Q: The target is a winged helix DNA-binding domain-containing protein from Actinomycetes.

Target sequence: MTARVGNAEDGIVQGKGSQGEHPRFALEPTLSHPVRFSIVAALAAVESLPFGDLRDELAVSDSVLSKQIAELETGGLVRAAKSFVGKRPRTTLSLTADGLRRWKRHLEAMRAIVGDA

Starting minibinder: SNILEKFEKRLKKAGFSEKIIEQVEEVLREIAEIDLELLALNAMAQISAKISEAQSAPNPKEREKTITALGKFLDAMEKLVEAKKKKLKKKNQ

In silico complex, binder last:
């Protein structure tokens, strides 16, 4: 007889103060910053974007965009690919696979929060 | 509109200051003027989350952290919205 006992271990051993079920707890903390949110939203809509195109789309300075991209790279959401067009450096930005997954989770959480409002 | 009234009532019930309430209303109104649906969704979700967090805060210190975080979020959103409005006016000239 194959044991099909569910792995629903003793629920009474759960930790204190579960934050579990409210959709706000599924929000991605890194995407609370409006510029970082806008970066990831733009990159989720396409395969990749050059740095300059993203900067122009978001209406931010080079320095603001660079800083927020660095935060997103450190967080594992965005990848920067460095290349050259002739001798001119070119940076192309895209979401990582993990970044796309976390974006979709964040979107679902936002919709649940606003839909319950 | 109706959504602004709902947020105003929730913010008052959660004990947010009139300054914060006015800032929320201004940010949402300005986003609506530039027709950015996803940015509006983000703003509404973040504001709603902060209201819920403040209402469930275990003590006044944690509640003050939530109020501060909402204020910082609203400041950042105002800067982003203003930059986008400025860019849109240049395109229309």
């Amino acid at each position: 007889m194959t044991a099909r006992v569910g792995n629903a271990e003793d629920g009474i051993v759960q930790g204190k103060g579960s934050q579990g079920e409210h959709p706000r707890f599924a929000l991605e903390p890194t995407l609370s910053h409006p510029v970082r949110f806008s970066i990831v939203a733009a990159l989720a809509a396409v395969e990749s974007l050059p740095f300059g195109d993203l900067r122009d789309e978001l209406a931010v300075s080079d320095s603001v965009l660079s800083k927020q991209i660095a935060e997103l790279e450190t967080g594992g959401l965005v990848r920067a690919a460095k290349s050259f067009v002739g001798k001119r450096p070119r940076t192309t930005l895209s979401l990582t696979a993990d970044g796309l997954r976390r974006w979709k989770r964040h979107l679902e959480a936002m919709r649940a929060i606003v839909g319950d409002a | 509109s109706n959504i602004l009234e709902k947020f105003e009532k929730r913010l008052k019930k959660a004990g947010f200051s009139e300054k914060i309430i006015e800032q929320v209303e201004e940010v949402l109104r300005e986003i609506a003027e530039i027709d950015l649906e996803l940015l509006a969704l983000n703003a509404m979700a973040q504001i709603s989350a902060k209201i819920s967090e403040a209402q469930s805060a275990p003590n006044p210190k944690e509640r003050e952290k939530t109020i501060t975080a909402l204020g910082k979020f609203l400041d950042a959103m105002e800067k982003l919205v203003e930059a986008k409005k400025k860019k849109l006016k240049k395109k229309n000239q």

A: All structures and outcomes here are computed predictions, untested by experiment.

Q: The first step makes four binder replacements: Ala45→Ile, Ser48→Met, Glu53→His and Ala83→Glu. Ala45 rests against target Met110 and Ile113, while the others graze target Ile113, Arg24 and Ala59, respectively. What happens?

A: The variant is a much poorer predicted binder, with no reliable placement on the target, so the starting design remains the parent sequence. Larger side chains at 45 and 48 may crowd the target helix bearing Met110 and Ile113.

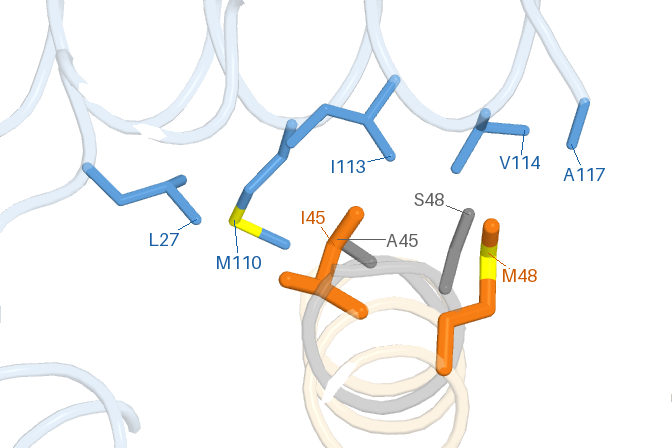
Ala45→Ile and Ser48→Met near target Met110 and Ile113, with old side chains gray, new ones orange and target residues blue. Here and below, any dashes link polar atoms that lie close in one sampled model; the text follows the consensus of the predictions, so the two can differ.

Q: Next come Phe7→Tyr, Asn42→His, Ala76→Gln and Leu80→His. Phe7 has no lasting target contact, Asn42 meets target Phe37 and Met110, and Ala76 and Leu80 lie against target Pro34.

A: Together they are predicted to improve binding, and all enter the parent sequence. His42 hydrogen-bonds to the backbone of target Ser32 and leans on Phe37. His80 touches target Pro34 and Val35 and hydrogen-bonds to Ser38, while Gln76 adds target His33. Tyr7 stays clear, but binder Lys6 gains a hydrogen bond to the backbone of target Ala117. Histidine rings can both pack and hydrogen-bond, which may suit this partly polar surface, though no replacement is isolated.

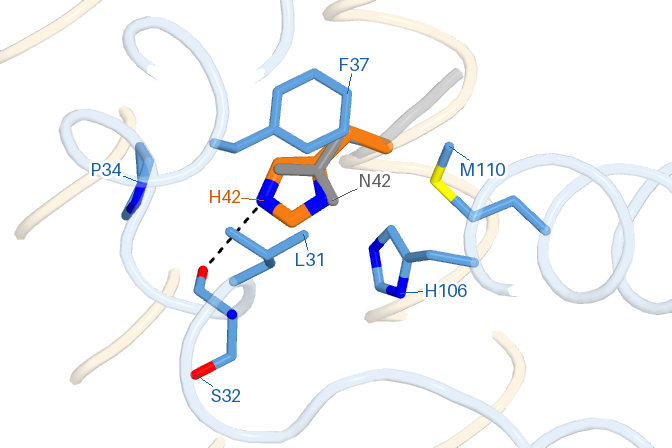
Asn42→His beside target Ser32, Pro34, Phe37 and Met110.

Q: What about Leu38→Lys, Leu41→Lys, Met44→Leu and Ala45→Glu? In the binder's third helix, Leu38 contacts target Phe37 and Trp103, Leu41 target Met110, Arg111 and Val114, Met44 target Val114, and Ala45 target Met110.

A: They are expected to reduce affinity sharply and are dropped. No dependable bound arrangement emerges, probably because burying charges against this largely hydrophobic patch strips them of water.

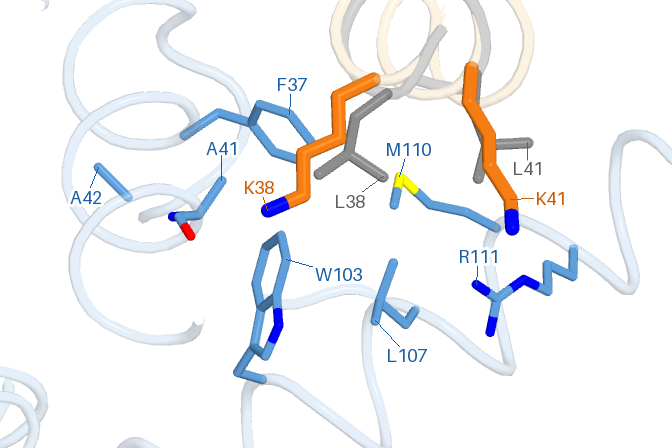
Leu38→Lys and Leu41→Lys, overlaid on the parent's pose, near target Phe37, Trp103 and Met110.

Q: And Gln46→Leu with Met77→Leu? Gln46 sits against target Ser32, and Met77, in the binder's fourth helix, against target Pro34.

A: This is a much better predicted binder and becomes the parent sequence. Leu46 only brushes target Leu27 and Ser32, Leu77 keeps the Pro34 contact, and binder Ala45 regains target Ile113. These modest changes hardly explain the gain. Leucine favors helices and might steady the binder's own packing.

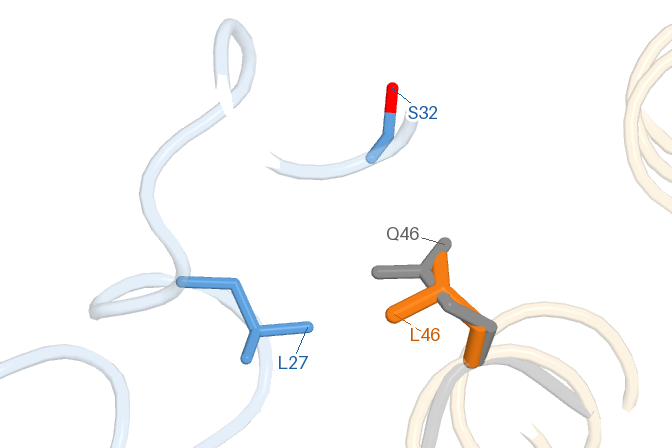
Gln46→Leu near target Leu27 and Ser32.

Q: Now Arg10→Lys, Leu39→Ala, His42→Gln and Lys84→Glu. Arg10 skims target Ala117, and Leu39 target Phe37 and Ser38. His42 and Lys84 hydrogen-bond to the backbones of target Ser32 and Glu57, respectively.

A: The set is predicted to impair binding severely and is rejected, with no trustworthy pose. Gln42 lacks histidine's ring, and Glu84 cannot donate lysine's hydrogen bond and would bring negative charge near target Glu57. Either could contribute.

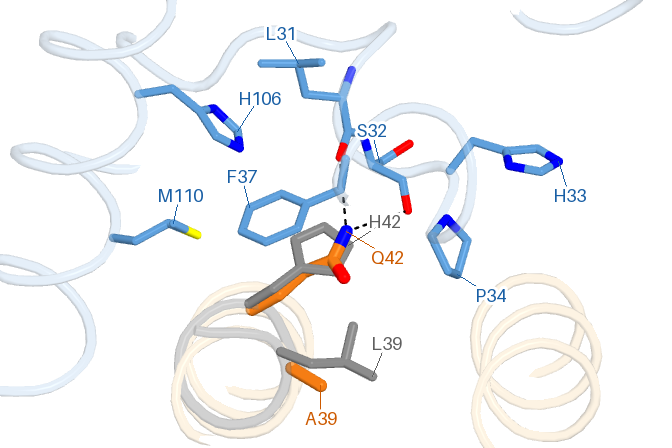
His42→Gln and Leu39→Ala near target Ser32, Pro34 and Phe37.

Q: How do Leu38→Ile, Leu39→Thr, Ala45→Asp and Ser48→Tyr fare? Leu38 touches target Phe37, and Ala45 target Met110 and Ile113. Leu39 lightly meets target Phe37 and Ser38, and Ser48 target Ile113 and Ala117.

A: Affinity is expected to fall steeply, so the parent stays. The binder finds no convincing placement. Asp45 would put charge against nonpolar side chains, and the branched Ile38 and Thr39 may fit the helix less well.

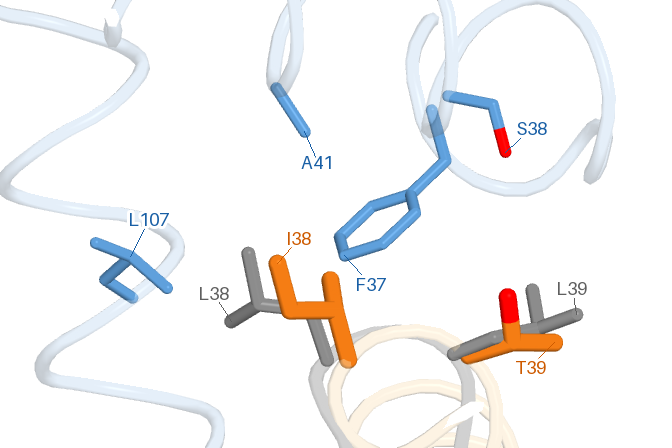
Leu38→Ile and Leu39→Thr, overlaid on the parent's pose, near target Phe37 and Ser38.

Q: Consider His42→Asp, Ala45→Val, Leu46→Ile and His80→Trp. The histidines hydrogen-bond to target Ser32 and Ser38, respectively. Ala45 faces target Met110 and Ile113, and Leu46 grazes target Leu27 and Ser32.

A: A far poorer predicted binder results, without a reliable pose, and it is discarded. Charged aspartate cannot donate a hydrogen bond as His42 does, while Val45 and Trp80 add bulk where room may be scarce.

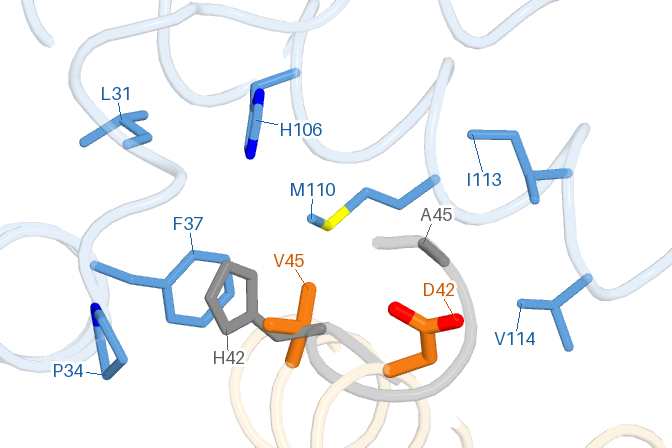
His42→Asp and Ala45→Val near target Phe37, Met110 and Ile113.

Q: What of Ala45→Met and Leu46→Phe, at those same contacts with target Met110 and Ile113, and Leu27 and Ser32?

A: The pair is predicted to impair binding greatly and is not kept. The complex is again uncertain. Every variant enlarging binder Ala45 has lost its pose, which suggests a tight fit there, although other replacements always come along.

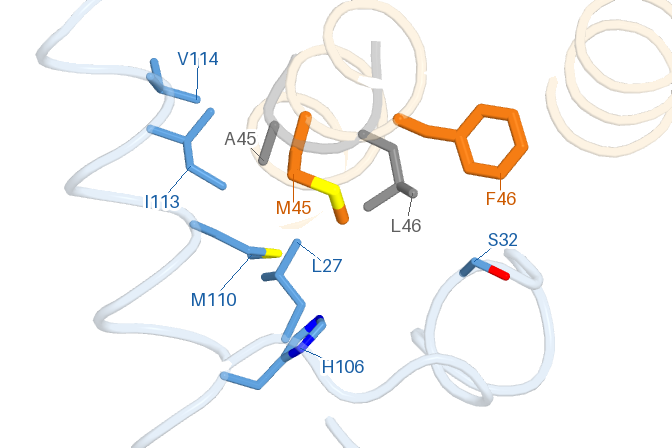
Ala45→Met and Leu46→Phe near target Ser32, Met110 and Ile113.

Q: Then Met44→Ala and Leu46→Ser? Met44 lies against target Val114, and Leu46 brushes target Leu27 and Ser32.

A: These are expected to reduce affinity substantially, leaving the parent in place. Ala44 scarcely reaches target Val114, and Ser46 has no steady target contact. The shorter side chains probably give up useful nonpolar packing.

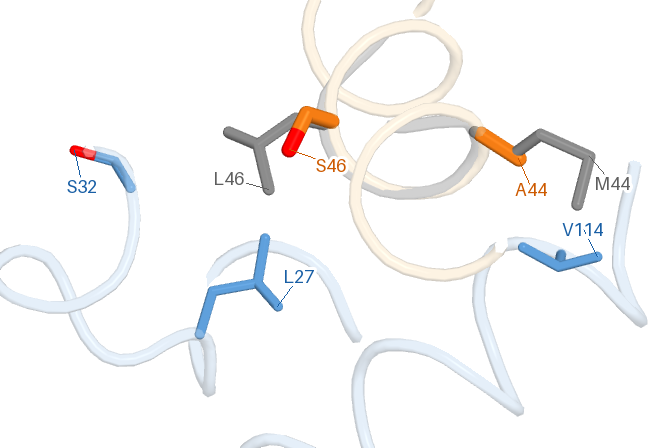
Met44→Ala and Leu46→Ser near target Val114, Leu27 and Ser32.

Q: Take His42→Leu and Met44→Gln. Besides its hydrogen bond to target Ser32, His42 contacts target Phe37 and Met110, while Met44 covers target Val114.

A: This is a much poorer predicted binder, with no credible pose, and it is set aside. Leucine's side chain cannot hydrogen-bond, and glutamine offers a polar amide to a nonpolar valine, so both may be mismatched.

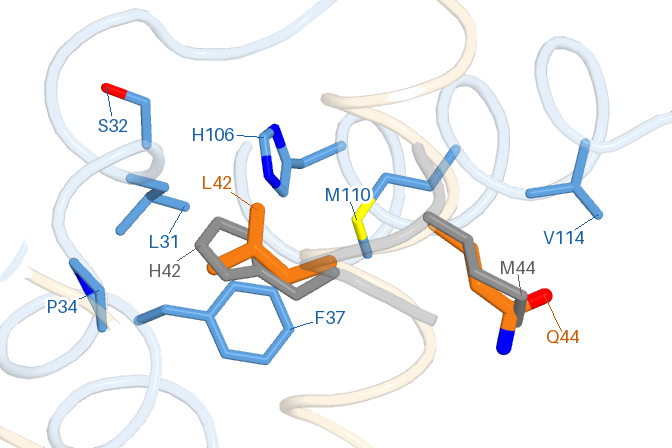
His42→Leu and Met44→Gln near target Ser32, Phe37 and Val114.

Q: What follows from Leu46→Val, Ala49→Leu, Glu53→Asp and Leu77→Asn? Leu46 skims target Leu27 and Ser32, and Leu77 meets target Pro34. Ala49 rests on target Arg24, which Glu53 just reaches.

A: They are predicted to impair binding badly and are dropped. Asp53 forms a salt bridge with target Arg24, Leu49 adds target Ile113, and Asn77 still meets Pro34. However, Val46 loses its target contacts, binder Ser52 and Ser56 release target Arg24, and binder Gln76 leaves target His33. The salt bridge apparently cannot offset the other changes.

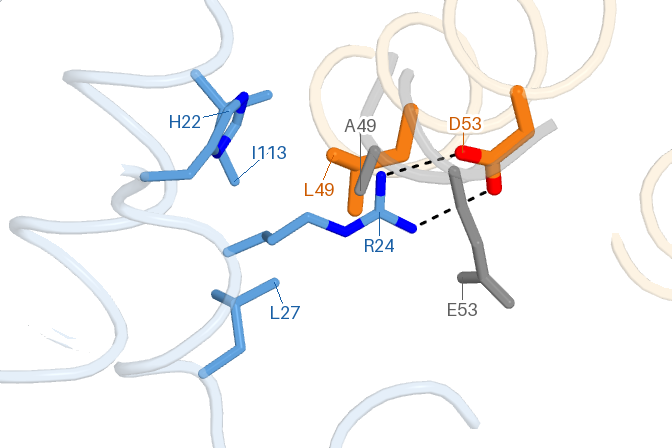
Ala49→Leu and Glu53→Asp near target Arg24 and Ile113.

Q: And Leu77→Met with Ala83→His? Leu77 contacts target Pro34, and Ala83 target Ala59.

A: A large reduction in affinity is expected, so neither is kept. Both new residues retain those partners, so contacts do not explain it. Restoring Met77 may undo part of the earlier gain, or His83 may be too bulky.

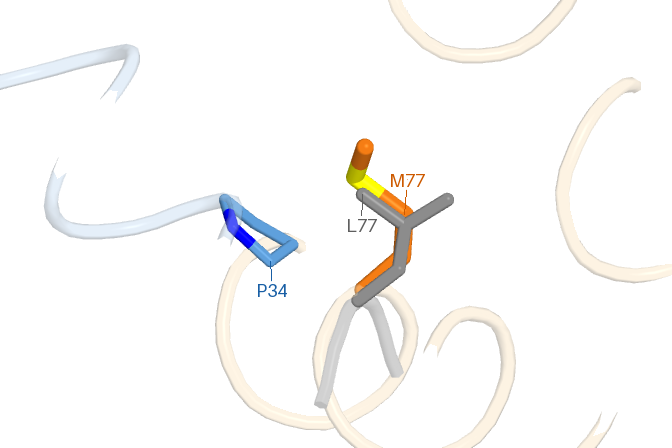
Leu77→Met beside target Pro34.

Q: Next are Leu36→Asn and Glu53→Ala. Leu36 sits in a binder loop without steady target contact, and Glu53 grazes target Arg24.

A: The pair is expected to enhance affinity and joins the parent sequence. Ala53 settles against target Arg24, binder Ser52 loosens from it, and Asn36 stays off the target. Alanine may let the arginine lie closer to the helix, or asparagine may suit the loop. The step cannot separate these.

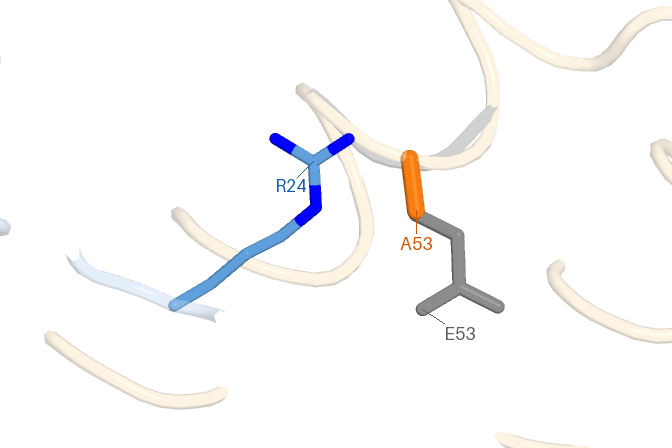
Glu53→Ala beside target Arg24.

Q: How about Leu46→Tyr and Glu82→Asn? Leu46 now rests against target Ser32, while Glu82 has no lasting target contact.

A: Predicted binding is about unchanged, and the parent is retained. Tyr46 keeps the Ser32 contact, and Asn82 stays away from the target. Position 46 seems to have room for a ring, which points toward Met45 as the problem in the earlier pairing with Phe46.

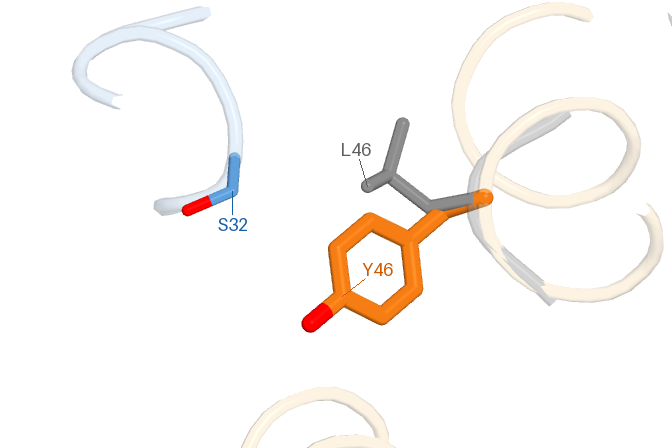
Leu46→Tyr beside target Ser32.

Q: Now Leu38→Phe, Leu41→Met, Ala49→Leu and Leu77→Phe. Leu38 touches target Phe37, Leu41 target Met110, Arg111 and Val114, Ala49 target Arg24, and Leu77 target Pro34.

A: The result is a far poorer predicted binder and is rejected. Phe38 extends to target Ala41, Trp103 and Leu107, Leu49 adds target Ile113, and Phe77 stays on Pro34, but Met41 loses target Val114. The added bulk may disturb the fit despite touching more surface.

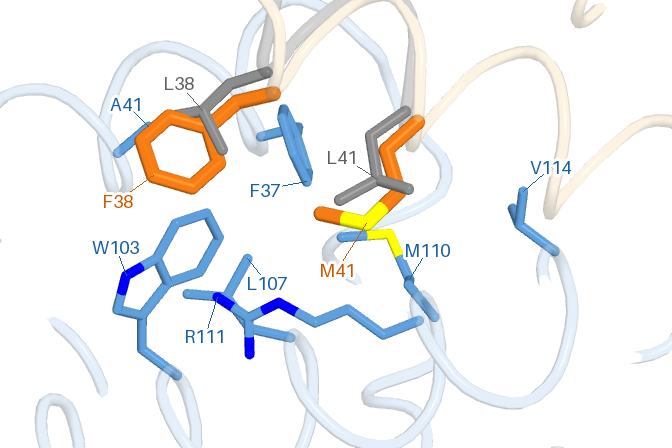
Leu41→Met and Leu38→Phe near target Phe37, Trp103, Met110 and Val114.

Q: What about Leu38→Ile, Ala49→Lys, Ser52→Asp and Gln76→Gly? Leu38 meets target Phe37, Ala49 target Arg24, and Gln76 target His33 and Pro34. Ser52 brushes target His22 and Arg24.

A: They are predicted to impair binding strongly and are not adopted. Ile38 adds target Trp103 and Leu107, and binder Tyr7 and Leu39 gain target Ala117 and Phe37, respectively. Yet Lys49 leaves Arg24 and only skims target Leu27, Asp52 loses contact, and Gly76 hardly reaches Pro34. Lysine may be repelled by the arginine, and glycine may weaken its helix.

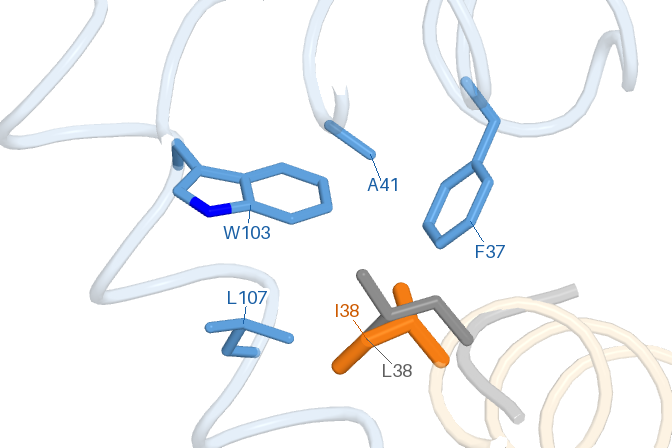
Leu38→Ile near target Phe37, Trp103 and Leu107.

Q: Which design is best overall?

A: The current parent, a much better predicted binder than the start, with a confidently modelled interface. It carries Phe7→Tyr, Leu36→Asn, Asn42→His, Gln46→Leu, Glu53→Ala, Ala76→Gln, Met77→Leu and Leu80→His.

Final sequence: SNILEKYEKRLKKAGFSEKIIEQVEEVLREIAEIDNELLALHAMALISAKISAAQSAPNPKEREKTITALGKFLDQLEKHVEAKKKKLKKKNQ

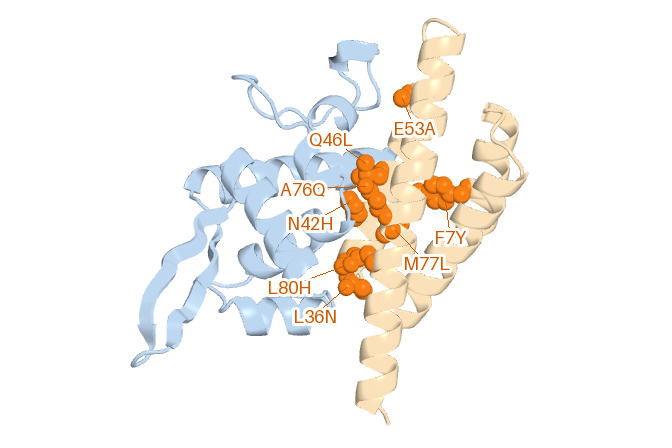
The final complex, with the target pale blue, the binder pale orange and side chains that differ from the start as orange spheres.

Q: What does this target want from a binder?

A: Replacements come in groups, so each preference is an inference. The predictions favor nonpolar binder residues Leu38, Leu41, Met44 and a small Ala45 against target Phe37, Met110, Ile113 and Val114. Around target Ser32 to Ser38, they favor histidines at binder 42 and 80 that both pack and hydrogen-bond, supported by Phe73, Gln76 and Leu77 over target Pro34. Binder position 46 takes leucine or tyrosine.

Target Arg24 seems best met by alanines at binder 49 and 53, with a hydrogen bond from binder Ser56. Binder Lys6, Lys84 and Lys87 hydrogen-bond to the backbones of target Ala117, Glu57 and Asp56, respectively.

The predictions disfavor charge in the hydrophobic patch, enlarging binder Ala45, Ala49 or Ala83, shrinking Met44 or Leu46, and replacing His42. Extra contacts or a new salt bridge do not ensure better predicted binding.